User: The target is 2-aminomuconate deaminase from Burkholderiaceae.

Target sequence: MDTSDALPAGGHYNKWRVVGDLMFFAGQVPRDDDRKILGETLEEQTVATIRNVQKVLQSAGCDLKDLVQIRAYLADPSDFSRFNSVYAEVMGEIRPPRTMISCQLNGVLVEIDGVAAKPSV

Starting minibinder: SIEEEAERLADLVEEGKLTEAQAMLALMQLRDEFGKIDPKVLEKFPETLRDLARMIAERKANQ

This is the structural model for those sequences.
Amino acid sequence: MDTSDALPAGGHYNKWRVVGDLMFFAGQVPRDDDRKILGETLEEQTVATIRNVQKVLQSAGCDLKDLVQIRAYLADPSDFSRFNSVYAEVMGEIRPPRTMISCQLNGVLVEIDGVAAKPSV
Amino acid sequence: SIEEEAERLADLVEEGKLTEAQAMLALMQLRDEFGKIDPKVLEKFPETLRDLARMIAERKANQ
């Protein structure tokens, strides 16, 4: 799979890697190809981040429905309730196991990494 | 245009056919699609996204 449509890596690492049937992807942030922040509010940045997760998944032949685990990182723990609300609205019936923590992020409000299971042919 | 699509998405939210978050996701998908065809859409997208959010918020306040 070519990752040319996903954001380029920001350092020395792969955007995603497959081991067996599992696809692991590096943290996605609400930035475009030029590293410009997408969205001003927590809600806008969450949707942008989920879109970037979707894009990296699709570059590996997966989609949101194939997620088997994710981790969410929030810059501000007071945003957990708002994040949960918008995340649920976007993801709908897609409910992968999720860990959420707060930590300092590089100029963004939210970041998401995770694992998907490659779909059968 | 992407502006016309944003207005359509706001209508769908008002009609109960999409949530706000789903409309924002759809607009970002459209941004990616239109950006491949006409990169100038990328320059105006931040304003269009804010306009969508504003339209949705105003419509909810009037319910």

All structures and effects on binding discussed here are computed predictions, not measurements.

What does Asp32Trp + Lys36Asn do? In the binder's second helix, Asp32 forms salt bridges with the target's Arg51 and Lys55, while Lys36 has no lasting contact.

Model: This mutant is predicted to diminish binding sharply, so the starting design remains the incumbent. No reliable binding arrangement emerges. Replacing a carboxylate with a bulky, neutral ring beside positive charges is a plausible cause, but the two edits cannot be judged separately.

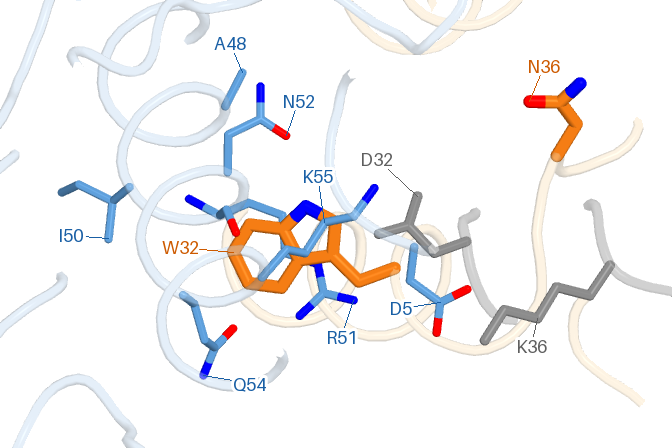
Asp32Trp + Lys36Asn is laid onto the earlier design's pose near the target's Arg51, Gln54 and Lys55, with old side chains in gray, new ones in orange and target residues in blue. Only one of the repeated predictions is pictured each time, with dashes for its possible hydrogen bonds; the text follows the consensus of the predictions, so the two can differ.

User: What about Ile37Ser? Ile37, also in the second helix, makes no consistent contact with the target.

Model: The modelled interface improves greatly, and this mutant becomes the incumbent. Ser37 does not engage the target either, although the binder's Asp32 now also rests against the target's Lys55. A small polar residue might let the helix settle differently, but the contacts do not really explain so large a gain.

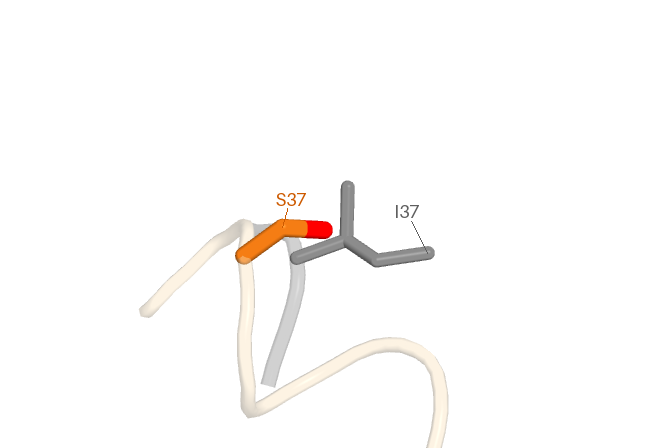
Ile37Ser is shown with no target residue close enough to be drawn.

User: How does Thr19Val + Arg50His fare? The binder's loop residue Thr19 lies against the target's Glu89, and Arg50, in the third helix, forms a salt bridge with the target's Glu40.

Model: It brings a large predicted loss and is discarded. The binder's placement becomes uncertain. Valine lacks threonine's hydroxyl, and histidine is shorter than arginine and mostly uncharged, so each could be a poorer partner for a glutamate. Either or both may be responsible.

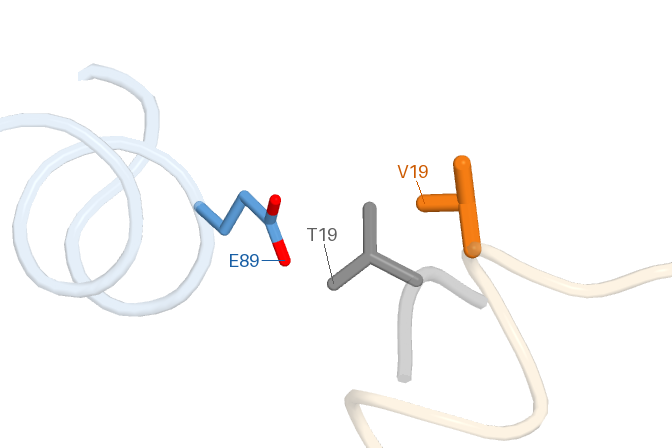
Thr19Val is shown beside the target's Glu89, with the mutant laid onto the earlier design's pose.

User: And Arg31His? Arg31, in the binder's second helix, makes a salt bridge with Asp32 of the target, a loop residue.

Model: The mutant badly underperforms the incumbent in silico. His31 finds no stable partner. The binder's Phe45 picks up the target's Leu38, but the binder's Arg50 loses its bridge to Glu40 and its Asp32 no longer packs against Lys55. A short, largely neutral ring seems a poor substitute for a long, flexible cation, with effects that spread across the interface.

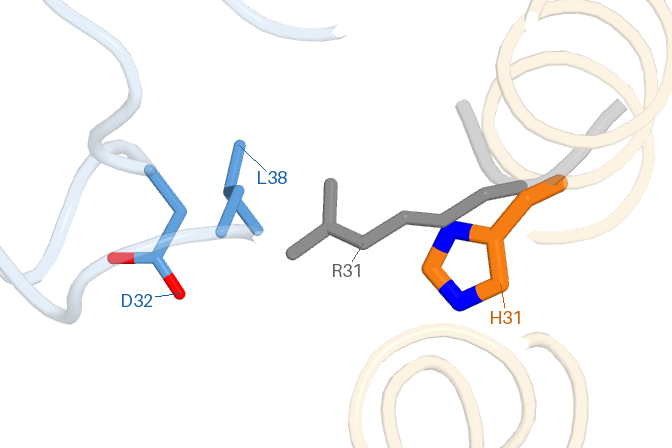
Arg31His is shown with the target's Asp32 and Leu38.

User: What if that same arginine, paired with the target's Asp32, takes the edit Arg31Trp?

Model: That is predicted to destabilize the complex severely, and Arg31 stays. There is no dependable pose from which to read contacts. Histidine and tryptophan differ considerably in size, so their shared rigidity and lack of a firm positive charge are the likelier problems.

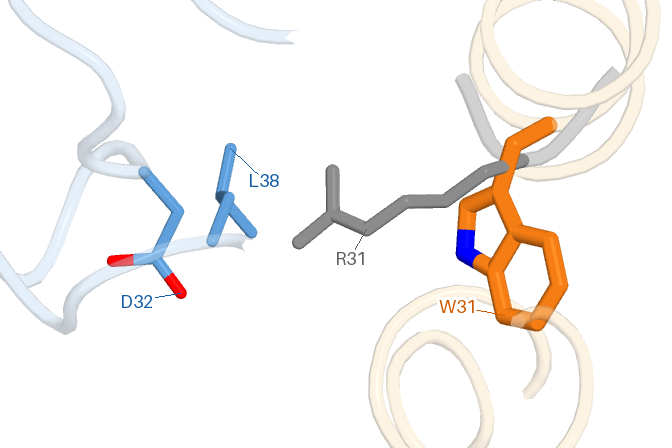
Arg31Trp appears alongside the target's Asp32 and Leu38.

User: What happens with Leu49Asp? Leu49, in the binder's third helix, sits against the target's Glu44.

Model: The modelled interface deteriorates markedly, so the edit is dropped. Asp49 puts a negative charge close to Glu44. Elsewhere, the binder's Met24 leaves the target's Glu43, its Gln29 loses a hydrogen bond to Gln54, and its Asp32 stops packing against Lys55. Leucine probably covers the nonpolar stem of the glutamate, and aspartate gives up that cover while adding repulsion.

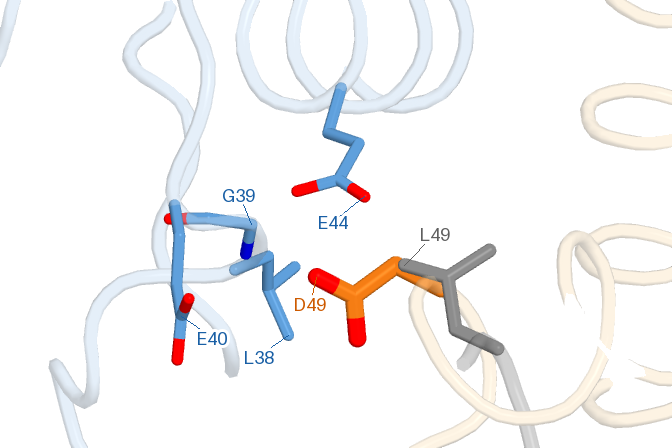
Leu49Asp is shown with the target's Leu38, Glu40 and Glu44.

User: How about Ala53Lys? Ala53 is one turn further along that helix and has no regular contact with the target.

Model: This edit is predicted to boost binding, and it joins Ile37Ser in a new incumbent. Lys53 lies along the target's Glu44 and forms a salt bridge with it, while the binder's Met24 loses touch with Glu43 and Glu44. Lysine apparently spans a gap that alanine cannot, offering both a hydrocarbon chain for packing and a complementary charge.

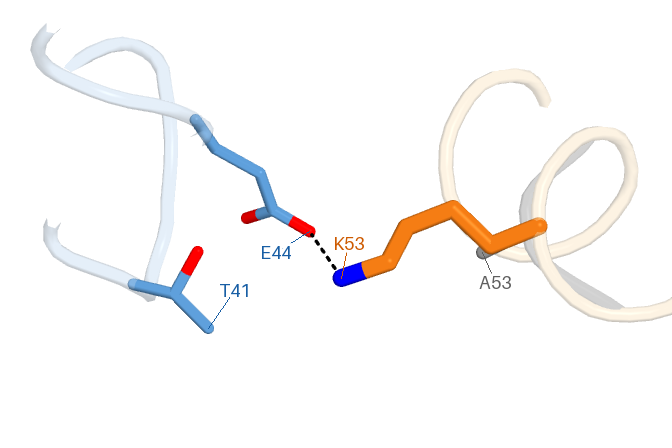
Ala53Lys is shown near the target's Thr41 and Glu44.

User: What does Leu49Ile do to the leucine that leans on the target's Glu44?

Model: It gives a predicted loss, and leucine is retained. Ile49 still touches Glu44, so the contacts alone do not account for the difference. Isoleucine branches closer to the backbone, which may suit the helix or the local packing less well. Shape appears to matter here as well as hydrophobicity.

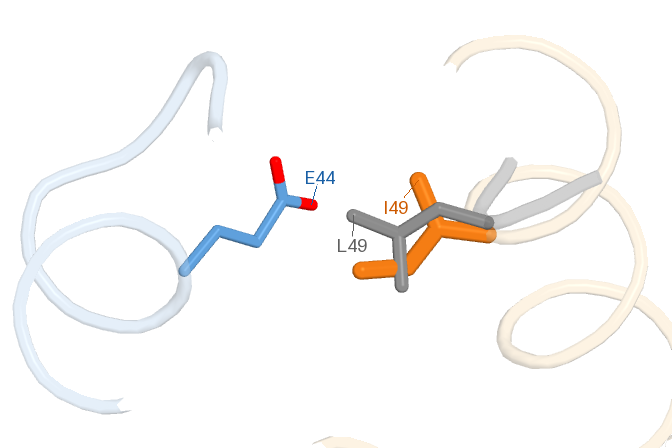
Leu49Ile appears next to the target's Glu44.

User: And Asp32Trp + Leu49Ile? The binder's Asp32 pairs with the target's Arg51 and Lys55, also packing against the latter, and Leu49 meets Glu44.

Model: This mutant falls far short of the incumbent in silico, with no trustworthy pose. Leu49Ile alone costs less, which suggests that the tryptophan adds damage, probably by removing the acid that serves this basic patch. Both mutants containing Asp32Trp fare poorly, though neither isolates it.

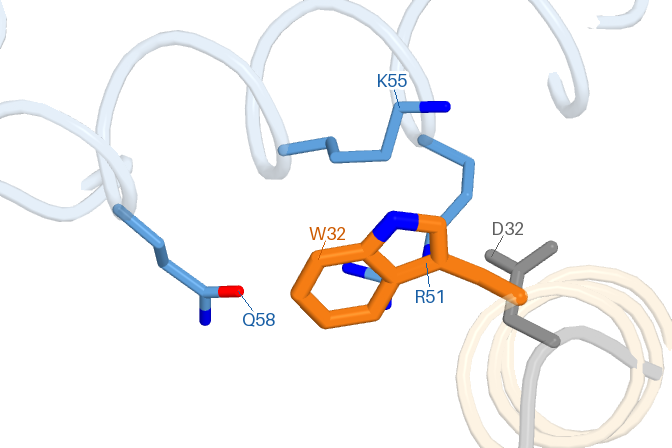
Asp32Trp is shown with the target's Arg51, Lys55 and Gln58.

User: What comes of Thr19His + Ala21Trp? The binder's Thr19 and Ala21, the latter early in the second helix, both touch the target's Glu89.

Model: A steep predicted loss follows, and neither edit is kept. His19 only grazes Glu89, while Trp21 spreads over the target's Glu43, Val47, Val86 and Glu89. Wider contact need not mean a better fit: the large ring may crowd the helices apart. The weakened contact at position 19 could also contribute.

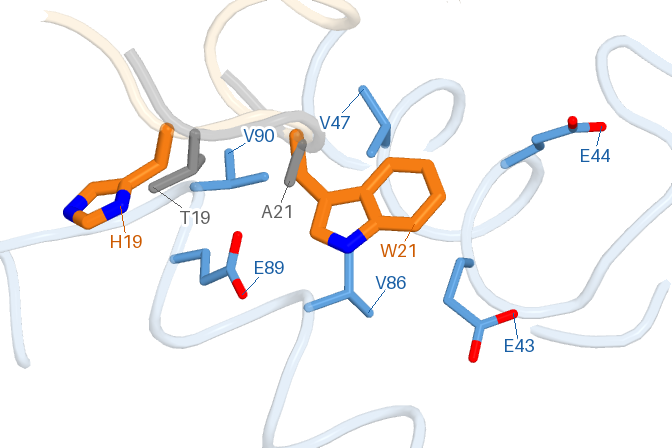
Thr19His + Ala21Trp is shown with target residues including Glu43, Val47, Val86 and Glu89.

User: What about Leu49Lys, again replacing the binder leucine that packs against the target's Glu44?

Model: It is predicted to diminish binding drastically, leaving the incumbent in place. Despite its opposite charge, Lys49 makes no steady contact with the target. The binder's Met24 and Leu25 come away from Val47, and its Arg31 loses the target's Asp32 and ends up near the positive Arg51. A new hydrogen bond from the binder's Thr19 to the Glu89 backbone does not compensate. With either charge faring badly, position 49 seems to need a well-fitting nonpolar side chain.

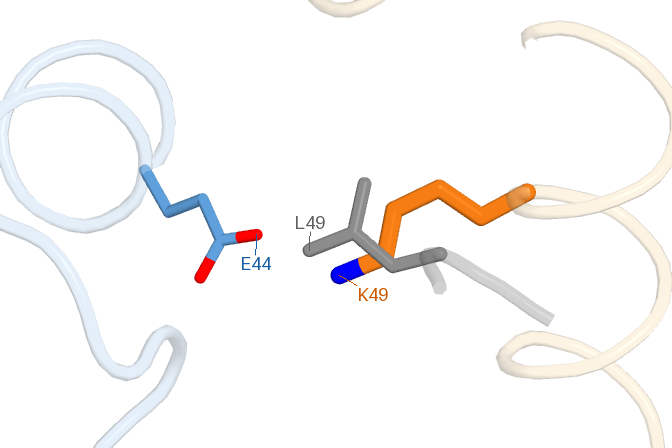
Leu49Lys is shown beside the target's Glu44.

User: How does Asp32Glu compare? The binder's aspartate has salt bridges to the target's Arg51 and Lys55, plus packing against Lys55.

Model: Predicted binding is essentially unchanged, and the incumbent keeps its aspartate. Glu32 preserves those interactions, although the binder's Met28 loses contact with Arg51. The target's long, flexible basic side chains can presumably adjust to either acid, making charge more important than exact length.

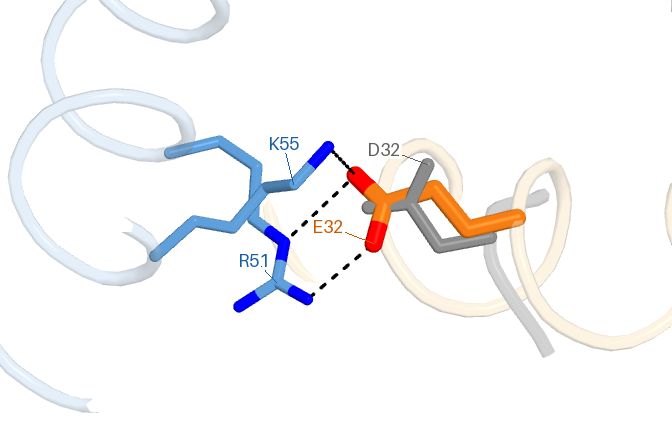
Asp32Glu is shown with the target's Arg51 and Lys55.

User: And Arg50Ser, at the binder arginine that bridges to the target's Glu40?

Model: The modelled interface deteriorates, so Arg50 is retained. Ser50 has no persistent contact with the target, and is probably too short to reach Glu40 as well as lacking a charge. This single edit supports a real contribution from the salt bridge. Its loss may also explain part of the result for Thr19Val + Arg50His.

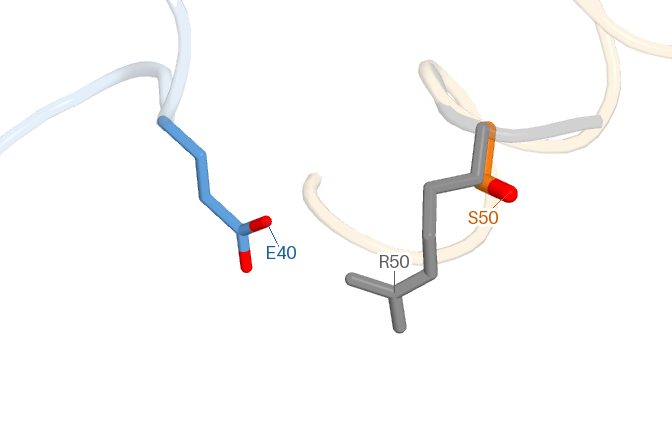
Arg50Ser appears with the target's Glu40.

User: What does Leu25Phe + Gln29Glu do? In the binder's second helix, Leu25 packs against the target's Val47 and Arg51, while Gln29 touches Arg51 and hydrogen-bonds to Gln54.

Model: The pair outperforms the incumbent in silico and is carried forward. Phe25 keeps Val47 and Arg51 and extends to the target's Ile50, Gln54 and Val90. Glu29 stays against Arg51, without a salt bridge or the hydrogen bond to Gln54. The binder's Thr19 gains a hydrogen bond to Glu89, and its Met24 regains Glu43 and Glu44. The ring plausibly fills a largely hydrophobic hollow between target helices, while the acid may suit the positive surroundings, but neither edit can claim the gain alone.

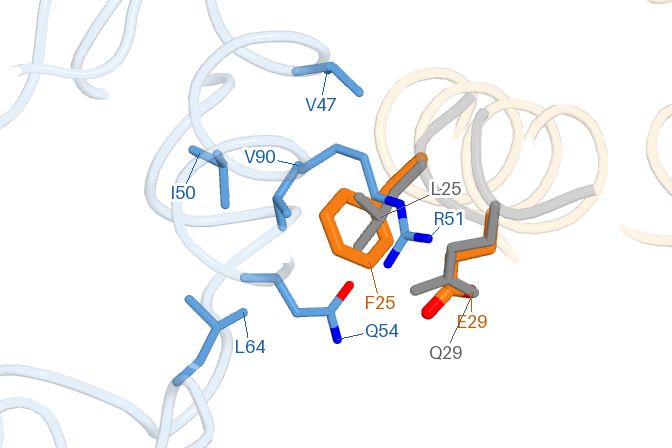
Leu25Phe + Gln29Glu is shown with target residues including Val47, Ile50, Arg51, Gln54 and Val90.

User: What about Ala21Ser, where the binder's alanine rests on the target's Glu89?

Model: It performs about level with the incumbent in silico and is not adopted. Ser21 touches the target's Val86 and Glu89 and hydrogen-bonds to the latter. That bond may merely repay the cost of taking a hydroxyl out of water. Either small residue seems acceptable.

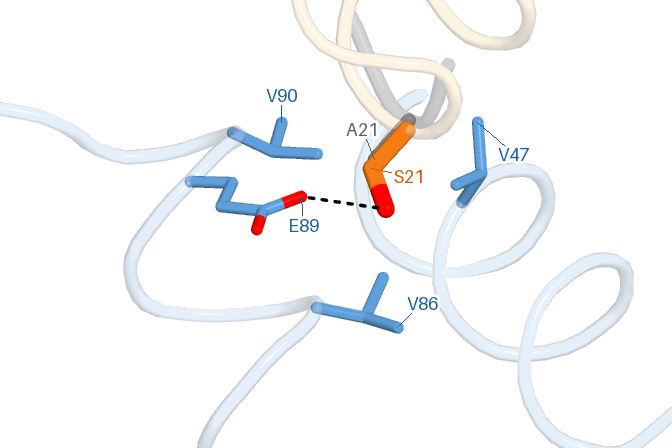
Ala21Ser is shown among the target's Val47, Val86, Glu89 and Val90.

User: How does Glu29Asp fare? The binder's Glu29 currently lies against the target's Arg51.

Model: It is predicted to destabilize the complex, so Glu29 stays. Asp29 does form a salt bridge with Arg51, and the binder's Arg31 moves away from the target's Lys55 and onto Leu38. However, the binder's Asp32 loses its packing against Lys55. Aspartate offers less surface for packing and favors helices less than glutamate does, which may outweigh the new bridge.

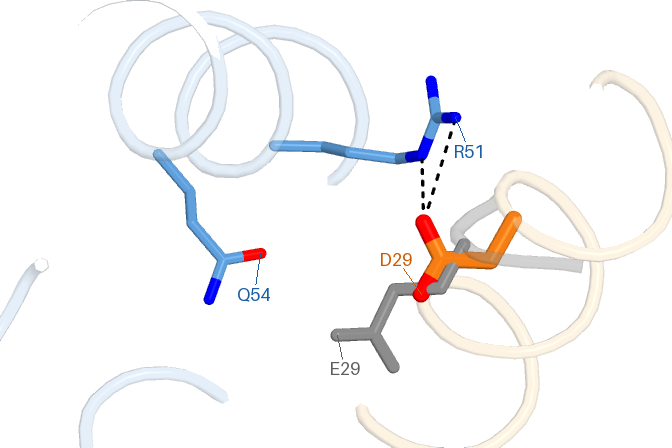
Glu29Asp is shown with the target's Arg51 and Gln54.

User: And Arg31Lys? The binder's Arg31 bridges to the target's Asp32 and also sits near the like-charged Lys55.

Model: The modelled interface holds roughly steady, and the incumbent is unchanged. Lys31 remains near Lys55 but lacks the salt bridge, while the binder's Glu29 gains a hydrogen bond to the target's Gln54. That particular bridge therefore looks dispensable. Set beside histidine and tryptophan, lysine suggests that a long, flexible, positive side chain is what matters.

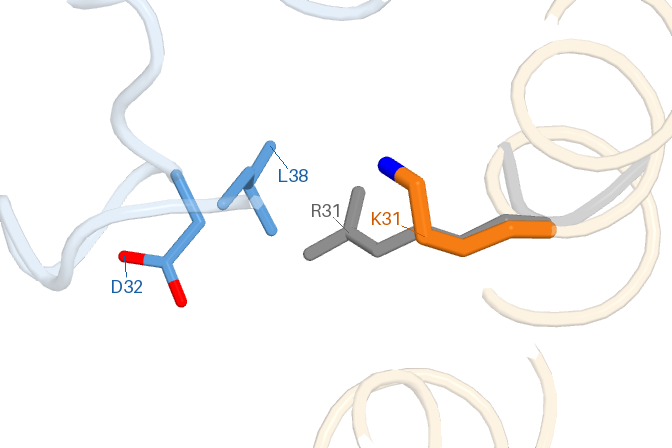
Arg31Lys appears with the target's Asp32 and Leu38.

User: Which design is best overall, and what does this target want from a binder?

Model: The best combines Leu25Phe + Gln29Glu + Ile37Ser + Ala53Lys. It far outperforms the starting design in silico, with a confidently modelled interface.

Its sequence is: SIEEEAERLADLVEEGKLTEAQAMFALMELRDEFGKSDPKVLEKFPETLRDLKRMIAERKANQ

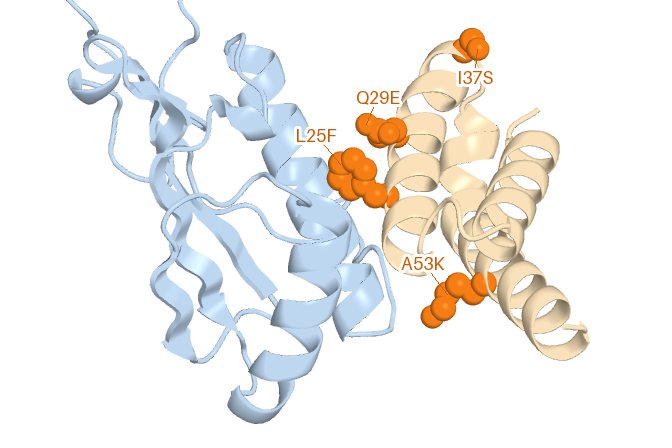
The final complex is shown with the target in pale blue, the binder in pale orange and the side chains that differ from the start as orange spheres.

The predictions favor a hydrophobic center on the binder's second helix, with Met24, Phe25 and Met28 gathered around the target's Val47 and the phenylalanine reaching Ile50 and Val90. Beside it, the target's Arg51 and Lys55 suit either acid at binder position 32. Glutamate is preferred to aspartate at 29, and arginine or lysine to a ring at 31.

On the third helix, they favor the binder's Leu49 and Lys53 against the target's Glu44, and its Arg50 paired with Glu40. Near the target's Glu89, the binder's Thr19 and Gln22 supply hydrogen bonds, with alanine or serine at 21. Serine is favored over isoleucine at 37, for reasons the contacts leave unclear.

The predictions argue against charge or branching near the backbone at binder position 49, and against removing the long cations at 31 and 50. Tryptophan at 21 or 32 and replacements for Thr19 also look risky, though that evidence comes only from combined edits.